Design review of a minibinder against a Bacillota tetratricopeptide repeat protein

The starting design was a two-helix minibinder of 63 residues that lay against a largely helical surface of a tetratricopeptide repeat protein from Bacillota. All structures and outcomes described here were computed, and none was tested by experiment.

Target sequence, possibly one domain of the protein: MSFWSKIFKSNVTESNSAADKETNETSSQLTDDEKQQIKSQIKDLTKQLNDSNSESVASNKQKATVLTQLGQNYQKLGNVDDAIDAYEKSLKLNEDFGPAFDGLLKLYDIKRQKAAYAKDNDEIQKWLNKGDELTALSKKIMRSK

Starting binder: MSQSEENQLKKIKIAYYQIKPLLDLLIFKVKDIIEEGGSKEEIIAAFKETEERIQKLLEELFS

Backbone model:
């Protein structure tokens, strides 16, 4: 295993690092059929989330799993804002390392790059601050383990 | 792999994704300084500020 693959490997049991890498590399190359399949999955996951919110026994960890899956599908479509929203909601319900955490690392950088291109200093600082929040969260997670 | 080794790899990954934006911001700042006719001292100050932010980040992650 190369040094770099160790560094970027996800350590979440439900995570699939190879699938995550492949998804990021191919998001601009999706066929119309593949996009429609992803949109159908988003519809199903949204229904699952709405149903779980109405159930008194649904756990925060179960809801966070659905939210992480929503974020992953939005990310495949390149819907950066929706992916961030889903991942952030997932982390609020289940503070742990995983695809939501890793996704936010990447997506916050995308938002900062867009802000830098637009020369929007306030927006740049916003997304740097979001990154700092992830760093602080990582320390909290490591202490709790 | 041990828990300690896994934690170190996670810290390195986080550091990479947090340092990359700081370097991109530095490039943006230096470009603006040059375009506005700024001084070499302003460019050096931007580099020193970025270095301080990176050092602080690494201290937070690895101390």
């Amino acid at each position: 295993m190369s040094f770099w693959s160790k560094i970027f490997k996800s350590n979440v049991t439900e995570s699939n690092s190879a699938a995550d890498k492949e998804t990021n590399e191919t998001s601009s190359q999706l066929t119309d059929d593949e996009k429609q399949q992803i949109k159908s999955q988003i519809k199903d996951l949204t229904k699952q989330l709405n149903d779980s919110n109405s159930e008194s026994v649904a756990s925060n960890k179960q809801k966070a799993t659905v939210l992480t899956q929503l974020g992953q599908n939005y990310q495949k479509l390149g819907n950066v804002d929706d992916a961030i929203d889903a991942y952030e909601k997932s982390l609020k319900l289940n503070e742990d390392f995983g695809p939501a955490f890793d996704g936010l690392l990447k997506l916050y950088d995308i938002k900062r790059q867009k802000a830098a291109y637009a020369k929007d200093n306030d927006e740049i600082q916003k997304w740097l601050n979001k990154g700092d929040e992830l760093t602080a969260l990582s320390k909290k997670i490591m202490r709790s383990k | 792999m041990s828990q300690s080794e896994e934690n170190q790899l996670k810290k390195i990954k986080i550091a990479y994704y947090q340092i990359k934006p700081l370097l991109d911001l530095l490039i943006f700042k230096v470009k603006d300084i040059i375009e506005e006719g700024g001084s070499k001292e302003e460019i050096i100050a931007a580099f020193k500020e970025t270095e301080e932010r990176i050092q602080k980040l690494l201290e937070e992650l690895f101390s």

The binder's first helix made most of the interface. Its Asn7 and Lys11 rested on target Met142, Ile14 on target Phe101, Tyr17 on target Phe8 and Leu105, Pro21 on target Arg112, and Leu25 on target Ile124 and Leu128. Binder Lys13 formed a salt bridge with target Asp102, while binder Asp24 sat near the like charge of target Asp109. From the second helix, Leu57 and Leu61 met target Thr135. Each step changed the best binder so far, called the parent sequence.

Step 1 changed phenylalanine 28 to leucine, and predicted affinity stayed about the same. The ring had touched target Ala116 and Lys119, whereas leucine, in a shifted pose, reached only Ala116. The ring seemed dispensable, but the change was not kept.

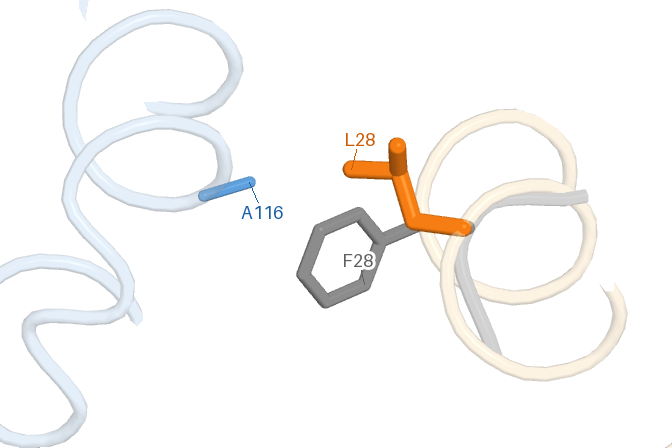
Phenylalanine 28 to leucine beside target Ala116, with the old side chain gray, the new one orange and the target blue. In every panel, a dashed line is a polar contact in that particular model; a bond that most other predictions lack is treated as absent in the text.

Step 2 combined leucine 9 to isoleucine, glutamine 18 to leucine and phenylalanine 28 to leucine. Predicted affinity increased, and all three were carried forward. The pose shifted, and binder Leu18 stayed against target Gly131 without glutamine's hydrogen bonds to that residue's backbone and to target Thr135. Position 9 let go of target Lys6, and Leu28 met target Phe8 and Ala116. A nonpolar side chain may suit the surface left open by a glycine, although the change at 18 was not tested alone.

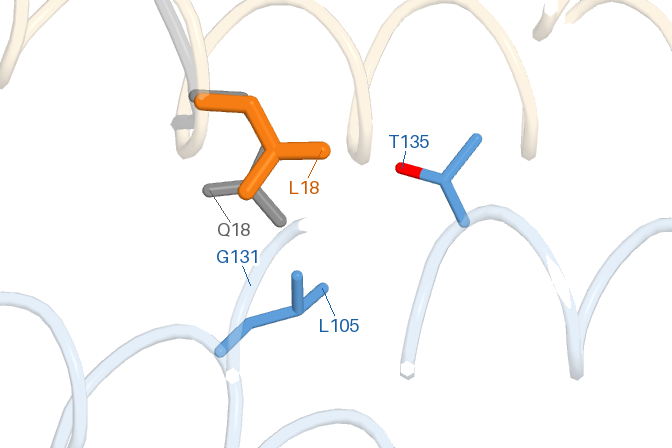
Glutamine 18 to leucine, with target Leu105, Gly131 and Thr135.

Step 3 changed asparagine 7 to leucine, lysine 11 to tyrosine and leucine 18 to asparagine, which decreased predicted affinity. Binder Tyr11 held on to target Met142, but Leu7 only grazed it. In a shifted pose, Asn18 traded packing against target Gly131 for a hydrogen bond to target Thr135. This also fitted a nonpolar preference at 18, without proving it.

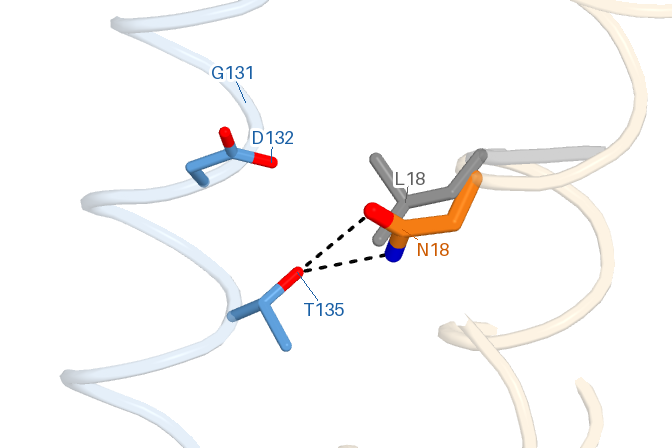
Leucine 18 to asparagine, with target Gly131, Asp132 and Thr135.

In step 4, tyrosine 16 to lysine increased predicted affinity and joined the parent sequence. Neither side chain had a lasting contact with the target. Binder Leu57 regained a contact with target Thr135 that had been lost in step 2, but the contacts offered no direct explanation.

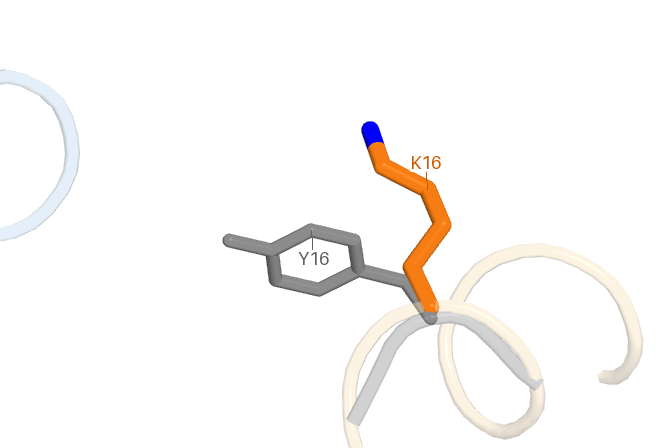
Tyrosine 16 to lysine, with no target residue near enough to be drawn.

Step 5, glutamate 60 to tyrosine, brought a decrease in predicted affinity. Tyrosine kept the backbone hydrogen bond to target Lys139 and added packing against target Ala136, but gave up the salt bridge to Lys139. Binder Leu22 also left target Leu128. The charge pair was probably worth more than the added surface.

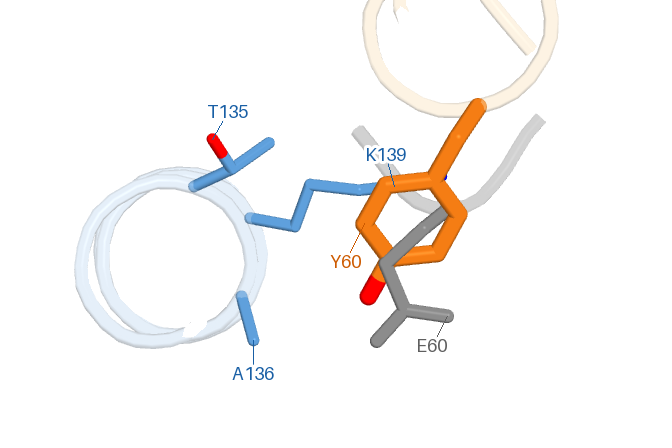
Glutamate 60 to tyrosine, with target Thr135, Ala136 and Lys139.

Step 6 changed asparagine 7 to glutamate, and predicted affinity decreased. Asparagine had rested on target Met142, which glutamate hardly reached. A carboxylate is costly to strip of water and may have been a poor neighbour for methionine.

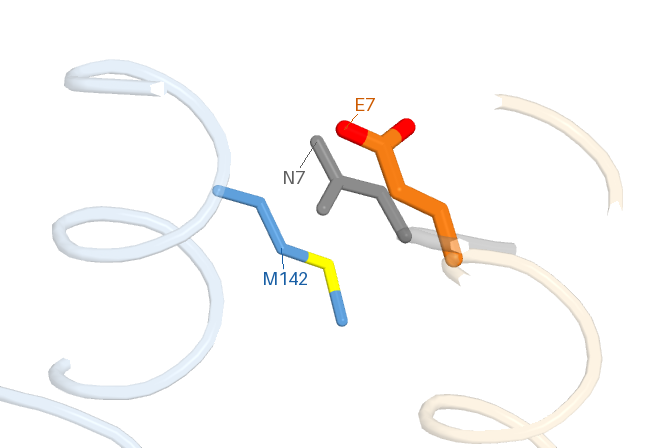
Asparagine 7 to glutamate beside target Met142.

Step 7 combined isoleucine 14 to tyrosine, lysine 20 to phenylalanine and isoleucine 27 to glutamine. Predicted affinity decreased sharply, and the binder could not be placed reliably. In the parent sequence, Ile14 had lain against target Phe101 and Leu105, Lys20 had paired with target Asp109, and Ile27 had touched target Asn11. Tyrosine may have been too bulky at 14, but any of the changes could have contributed.

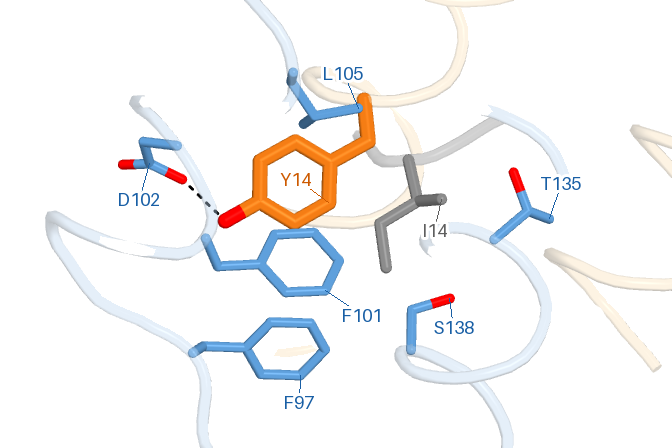
Isoleucine 14 to tyrosine, with target Phe97, Phe101, Leu105 and Thr135.

Step 8 changed lysine 11 to histidine, isoleucine 27 to threonine and serine 63 to alanine. A large decrease in predicted affinity followed, with no dependable pose. The old residues had, respectively, touched target Met142, touched target Asn11 and hydrogen bonded to target Lys139. As in step 7, position 27 became polar, which made it a suspect but not an established cause.

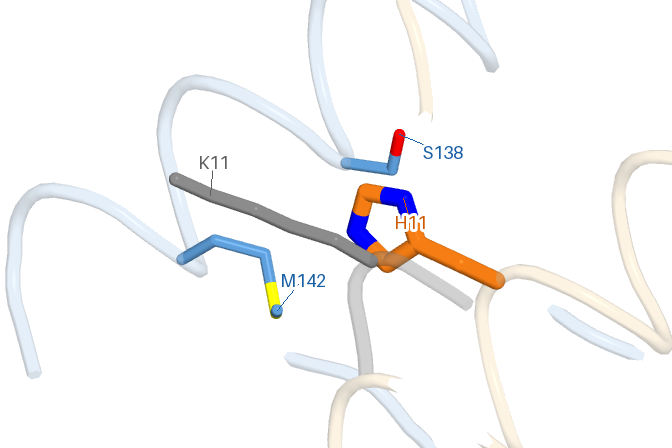
Lysine 11 to histidine, with target Ser138 and Met142.

Step 9 changed tyrosine 17 to leucine, lysine 20 to alanine and proline 21 to alanine. Predicted affinity increased greatly, and this became the parent sequence. As the pose shifted, position 17 moved from target Leu105 and Lys106 to target Tyr108 and Asp109. Binder Lys20 had paired with Asp109 but also sat near the positive charge of target Arg112, against which Ala20 now packed. Position 21 left Asp109 for target Arg112 and Leu128. Binder Lys10 took over from Lys13 in the salt bridge to target Asp102, and binder Asp24 moved clear of Asp109. Relief of charge repulsion and removal of a proline from mid-helix were both plausible causes, though their shares could not be separated.

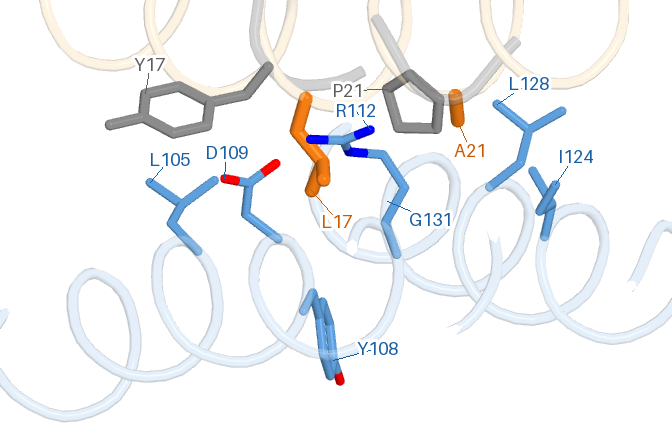
Tyrosine 17 to leucine and proline 21 to alanine, with target Leu105, Tyr108, Asp109, Arg112 and Leu128.

In step 10, lysine 11 to leucine, leucine 17 to phenylalanine and leucine 25 to asparagine together decreased predicted affinity. Binder Leu11 still met target Met142, and Phe17 reached further, to target residues including Leu105 and Trp127. However, Asn25 only brushed target Asn121 and Ile124, where leucine had packed, and binder Ile14 and Leu18 lost target Leu105 and Leu128, respectively. The ring may have gained its contacts at its neighbours' expense.

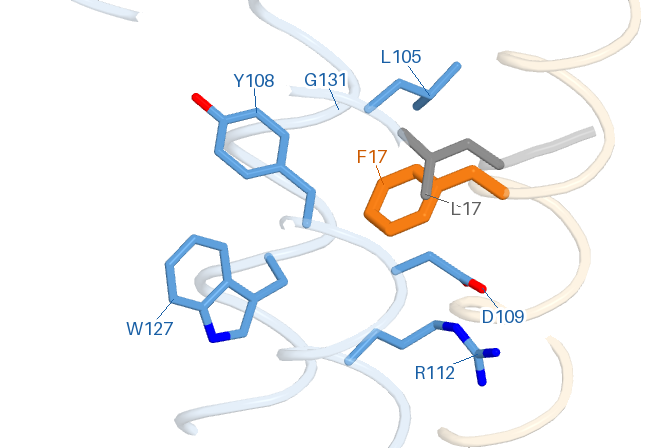
Leucine 17 to phenylalanine, with target Leu105, Tyr108, Asp109, Arg112 and Trp127.

Step 11 changed asparagine 7 to tyrosine, isoleucine 14 to leucine and glutamate 60 to aspartate, leaving predicted affinity essentially level and the parent sequence in place. Binder Tyr7 added target Phe97 and Lys145, while Lys11 lost target Met142. Leu14 exchanged target Phe101 for Gly131 and Leu134, and Asp60 kept the salt bridge to target Lys139. Preserving the chemistry at 14 and 60 may explain the tolerance.

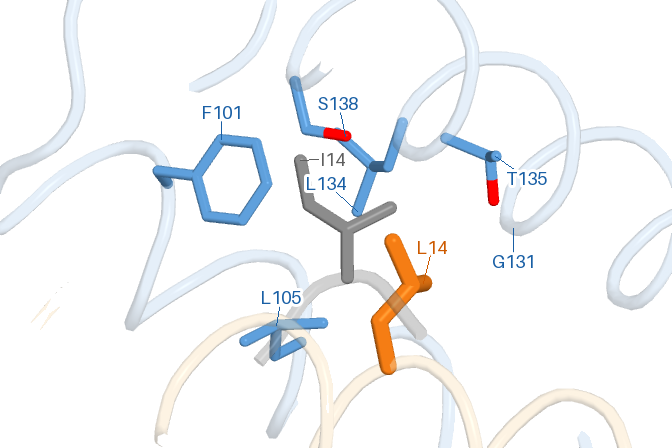
Isoleucine 14 to leucine, with target Phe101, Leu105, Gly131, Leu134 and Thr135.

Step 12 combined leucine 18 to threonine, alanine 21 to tyrosine and leucine 25 to methionine. Predicted affinity decreased steeply, and no trustworthy pose emerged. The old side chains had covered a target patch that included Arg112, Ile124, Leu128 and Gly131. Tyrosine plausibly overfilled the space that alanine had occupied, and threonine may have weakened the packing beside it.

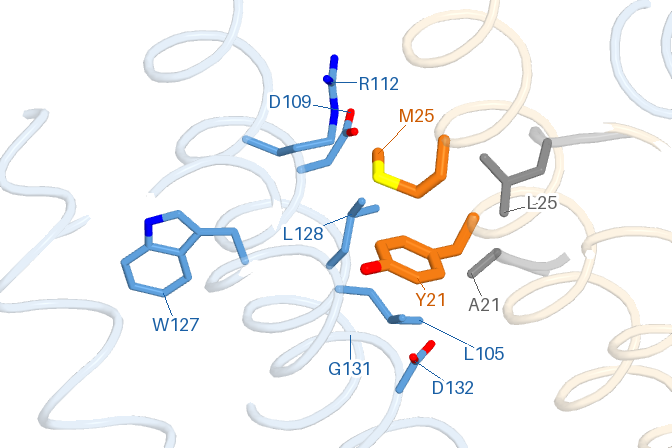
Alanine 21 to tyrosine and leucine 25 to methionine, with target Arg112, Trp127, Leu128 and Gly131.

Step 13 changed aspartate 24 to tryptophan. This alone greatly decreased predicted affinity and left the binder's placement uncertain. Aspartate had formed a salt bridge with target Arg112 while fitting against target Ala116 and Ile124. Tryptophan removed the charge and added much bulk, and either could have mattered.

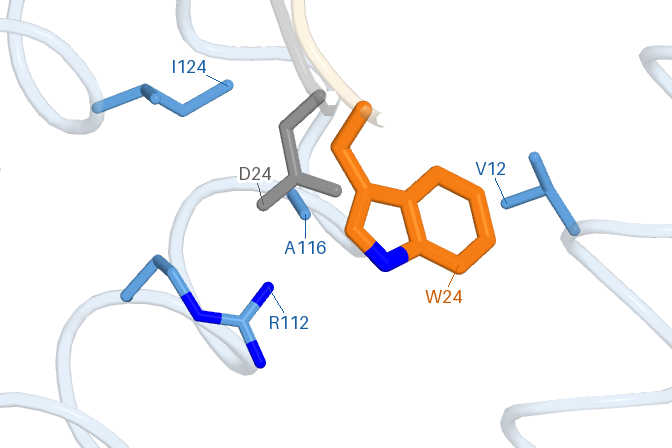
Aspartate 24 to tryptophan, overlaid on the parent's pose, with target Arg112, Ala116 and Ile124.

Step 14 changed alanine 20 to leucine, aspartate 24 to glutamate and glutamate 60 to leucine, and the decrease in predicted affinity was large. Binder Leu20 still touched target Arg112, and Glu24 kept the salt bridge to it but lost target Ile124. Leu60 lost both the salt bridge and the backbone hydrogen bond to target Lys139. That echoed step 5, although longer side chains around Arg112 may have added to the cost.

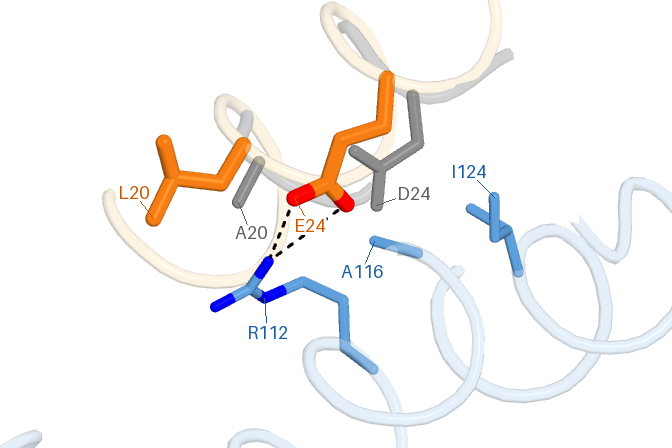
Aspartate 24 to glutamate and alanine 20 to leucine, with target Arg112, Ala116 and Ile124.

In step 15, alanine 20 to lysine, alanine 21 to proline and leucine 25 to glutamate decreased predicted affinity sharply, leaving no reliable pose. Two changes from step 9 were thereby reversed, at positions facing target Arg112. The third put a charge where leucine had met target Asn121 and Ile124, probably a poor match for that partly nonpolar surface.

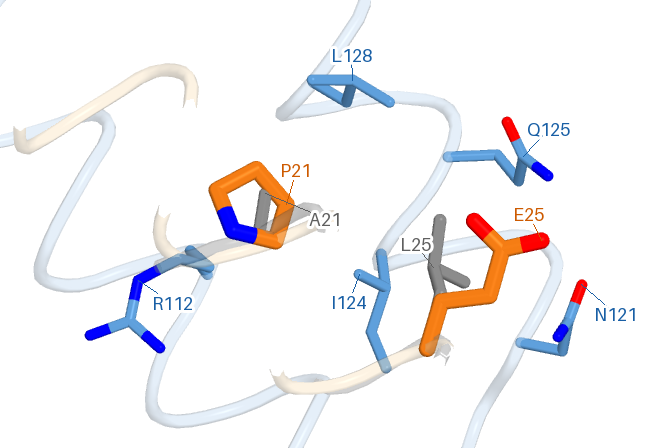
Leucine 25 to glutamate and alanine 21 to proline, overlaid on the parent's pose, with target Arg112, Asn121, Ile124 and Leu128.

Step 16 combined aspartate 24 to proline, isoleucine 34 to valine and glutamate 35 to tyrosine. Predicted affinity decreased greatly, and the pose was unresolved. Binder Ile34 had lain against target Trp4 and Phe8, whereas Glu35 had only skimmed target Ser5. Proline could not pair with target Arg112 and may also have distorted the binder's helix.

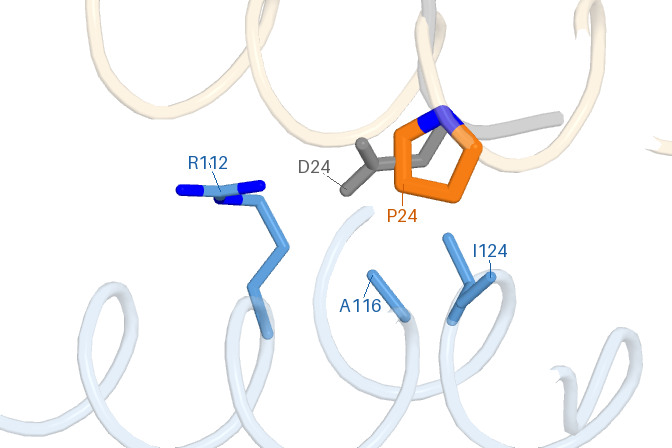
Aspartate 24 to proline, overlaid on the parent's pose, with target Arg112, Ala116 and Ile124.

Step 17 changed lysine 13 to phenylalanine, leucine 17 to asparagine and leucine 25 to asparagine, and predicted affinity decreased. In a shifted pose, binder Phe13 settled against target Asp102 and Leu105, while Lys10 lost its salt bridge to Asp102. Asn17 left target Tyr108 and Asp109 for Leu105, and Asn25 left target Asn121 and Ile124 for Arg112. The leucines may have helped hold the helix in register.

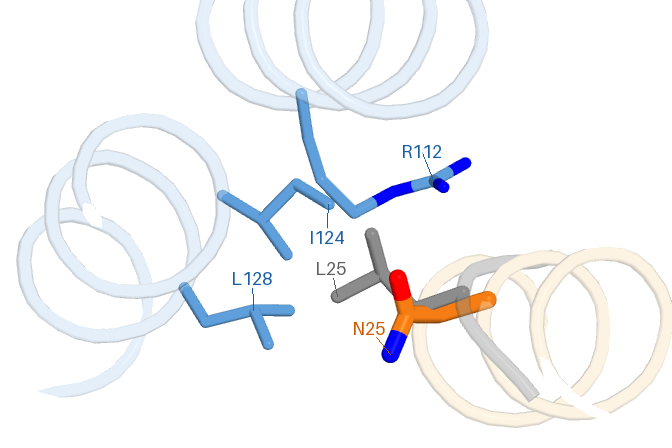
Leucine 25 to asparagine, with target Arg112, Ile124 and Leu128.

Step 18, glutamine 8 to methionine, made no appreciable difference to predicted affinity and was not kept. Consistent with this, neither residue engaged the target steadily.

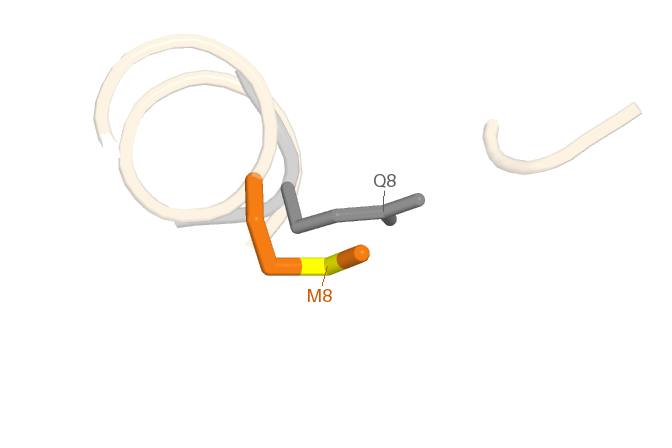
Glutamine 8 to methionine, with no target residue near enough to be drawn.

Step 19 changed isoleucine 14 to tyrosine, arginine 53 to glycine and serine 63 to tyrosine. Predicted affinity decreased steeply, with no credible placement. Binder Ile14 had sat among target Phe101, Leu105 and Thr135, whereas Arg53 and Ser63 had made only glancing contacts. Crowding at 14 would also fit step 7, though glycine could have loosened the second helix.

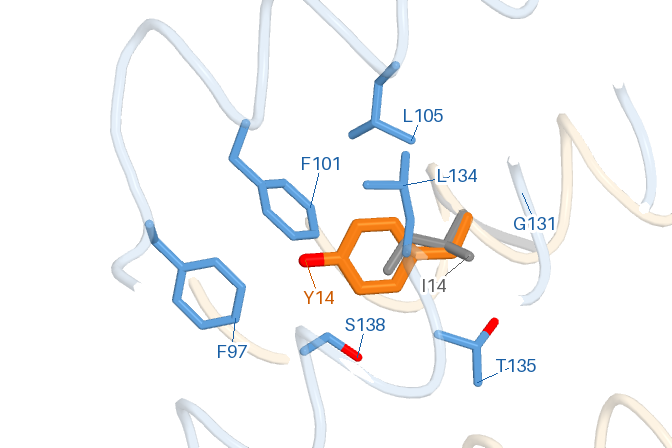
Isoleucine 14 to tyrosine, overlaid on the parent's pose, with target Phe101, Leu105 and Thr135.

The best design was the one from step 9: MSQSEENQIKKIKIAKLLIAALLDLLILKVKDIIEEGGSKEEIIAAFKETEERIQKLLEELFS

It differed from the start by Ile9, Lys16, Leu17, Leu18, Ala20, Ala21 and Leu28. Its interface was modelled with confidence, and its predicted affinity was far above that of the starting design.

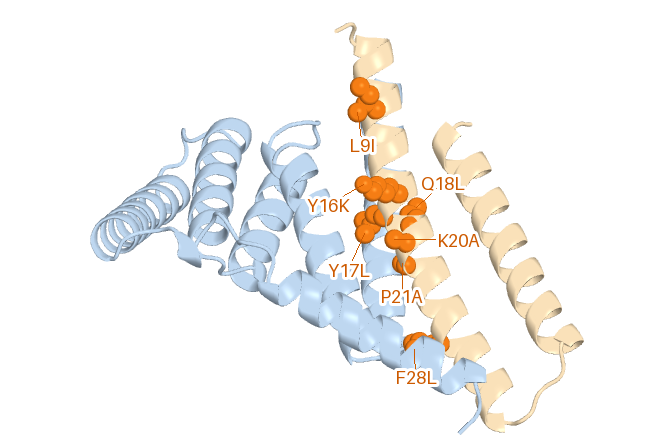
The final complex, with the target pale blue, the binder pale orange and side chains that differ from the start as orange spheres.

Overall, the predictions favored an unbroken binder helix with an aliphatic face: isoleucine or leucine at 14 against target Leu105 and Thr135, Leu17 against target Tyr108, Leu18 and Leu22 against target Leu128, and Leu25 against target Ile124. They favored small residues at 20 and 21, next to target Arg112. Charge pairs bordered this face, joining binder Lys10 to target Asp102, binder Asp24 to target Arg112, and an acidic residue at 60 to target Lys139. At the edges, binder Asn7 and Lys11 covered target Met142, and binder Val30 and Ile34 met target Phe8.

The predictions disfavored glutamate at 7, tryptophan at 24 and tyrosine at 60, each tested alone. Less certainly, because these came with other changes, they disfavored tyrosine at 14 or 21, polar residues at 17, 18, 25 or 27, and proline within the first helix. Larger side chains that merely touched more of the target did not bring higher predicted affinity.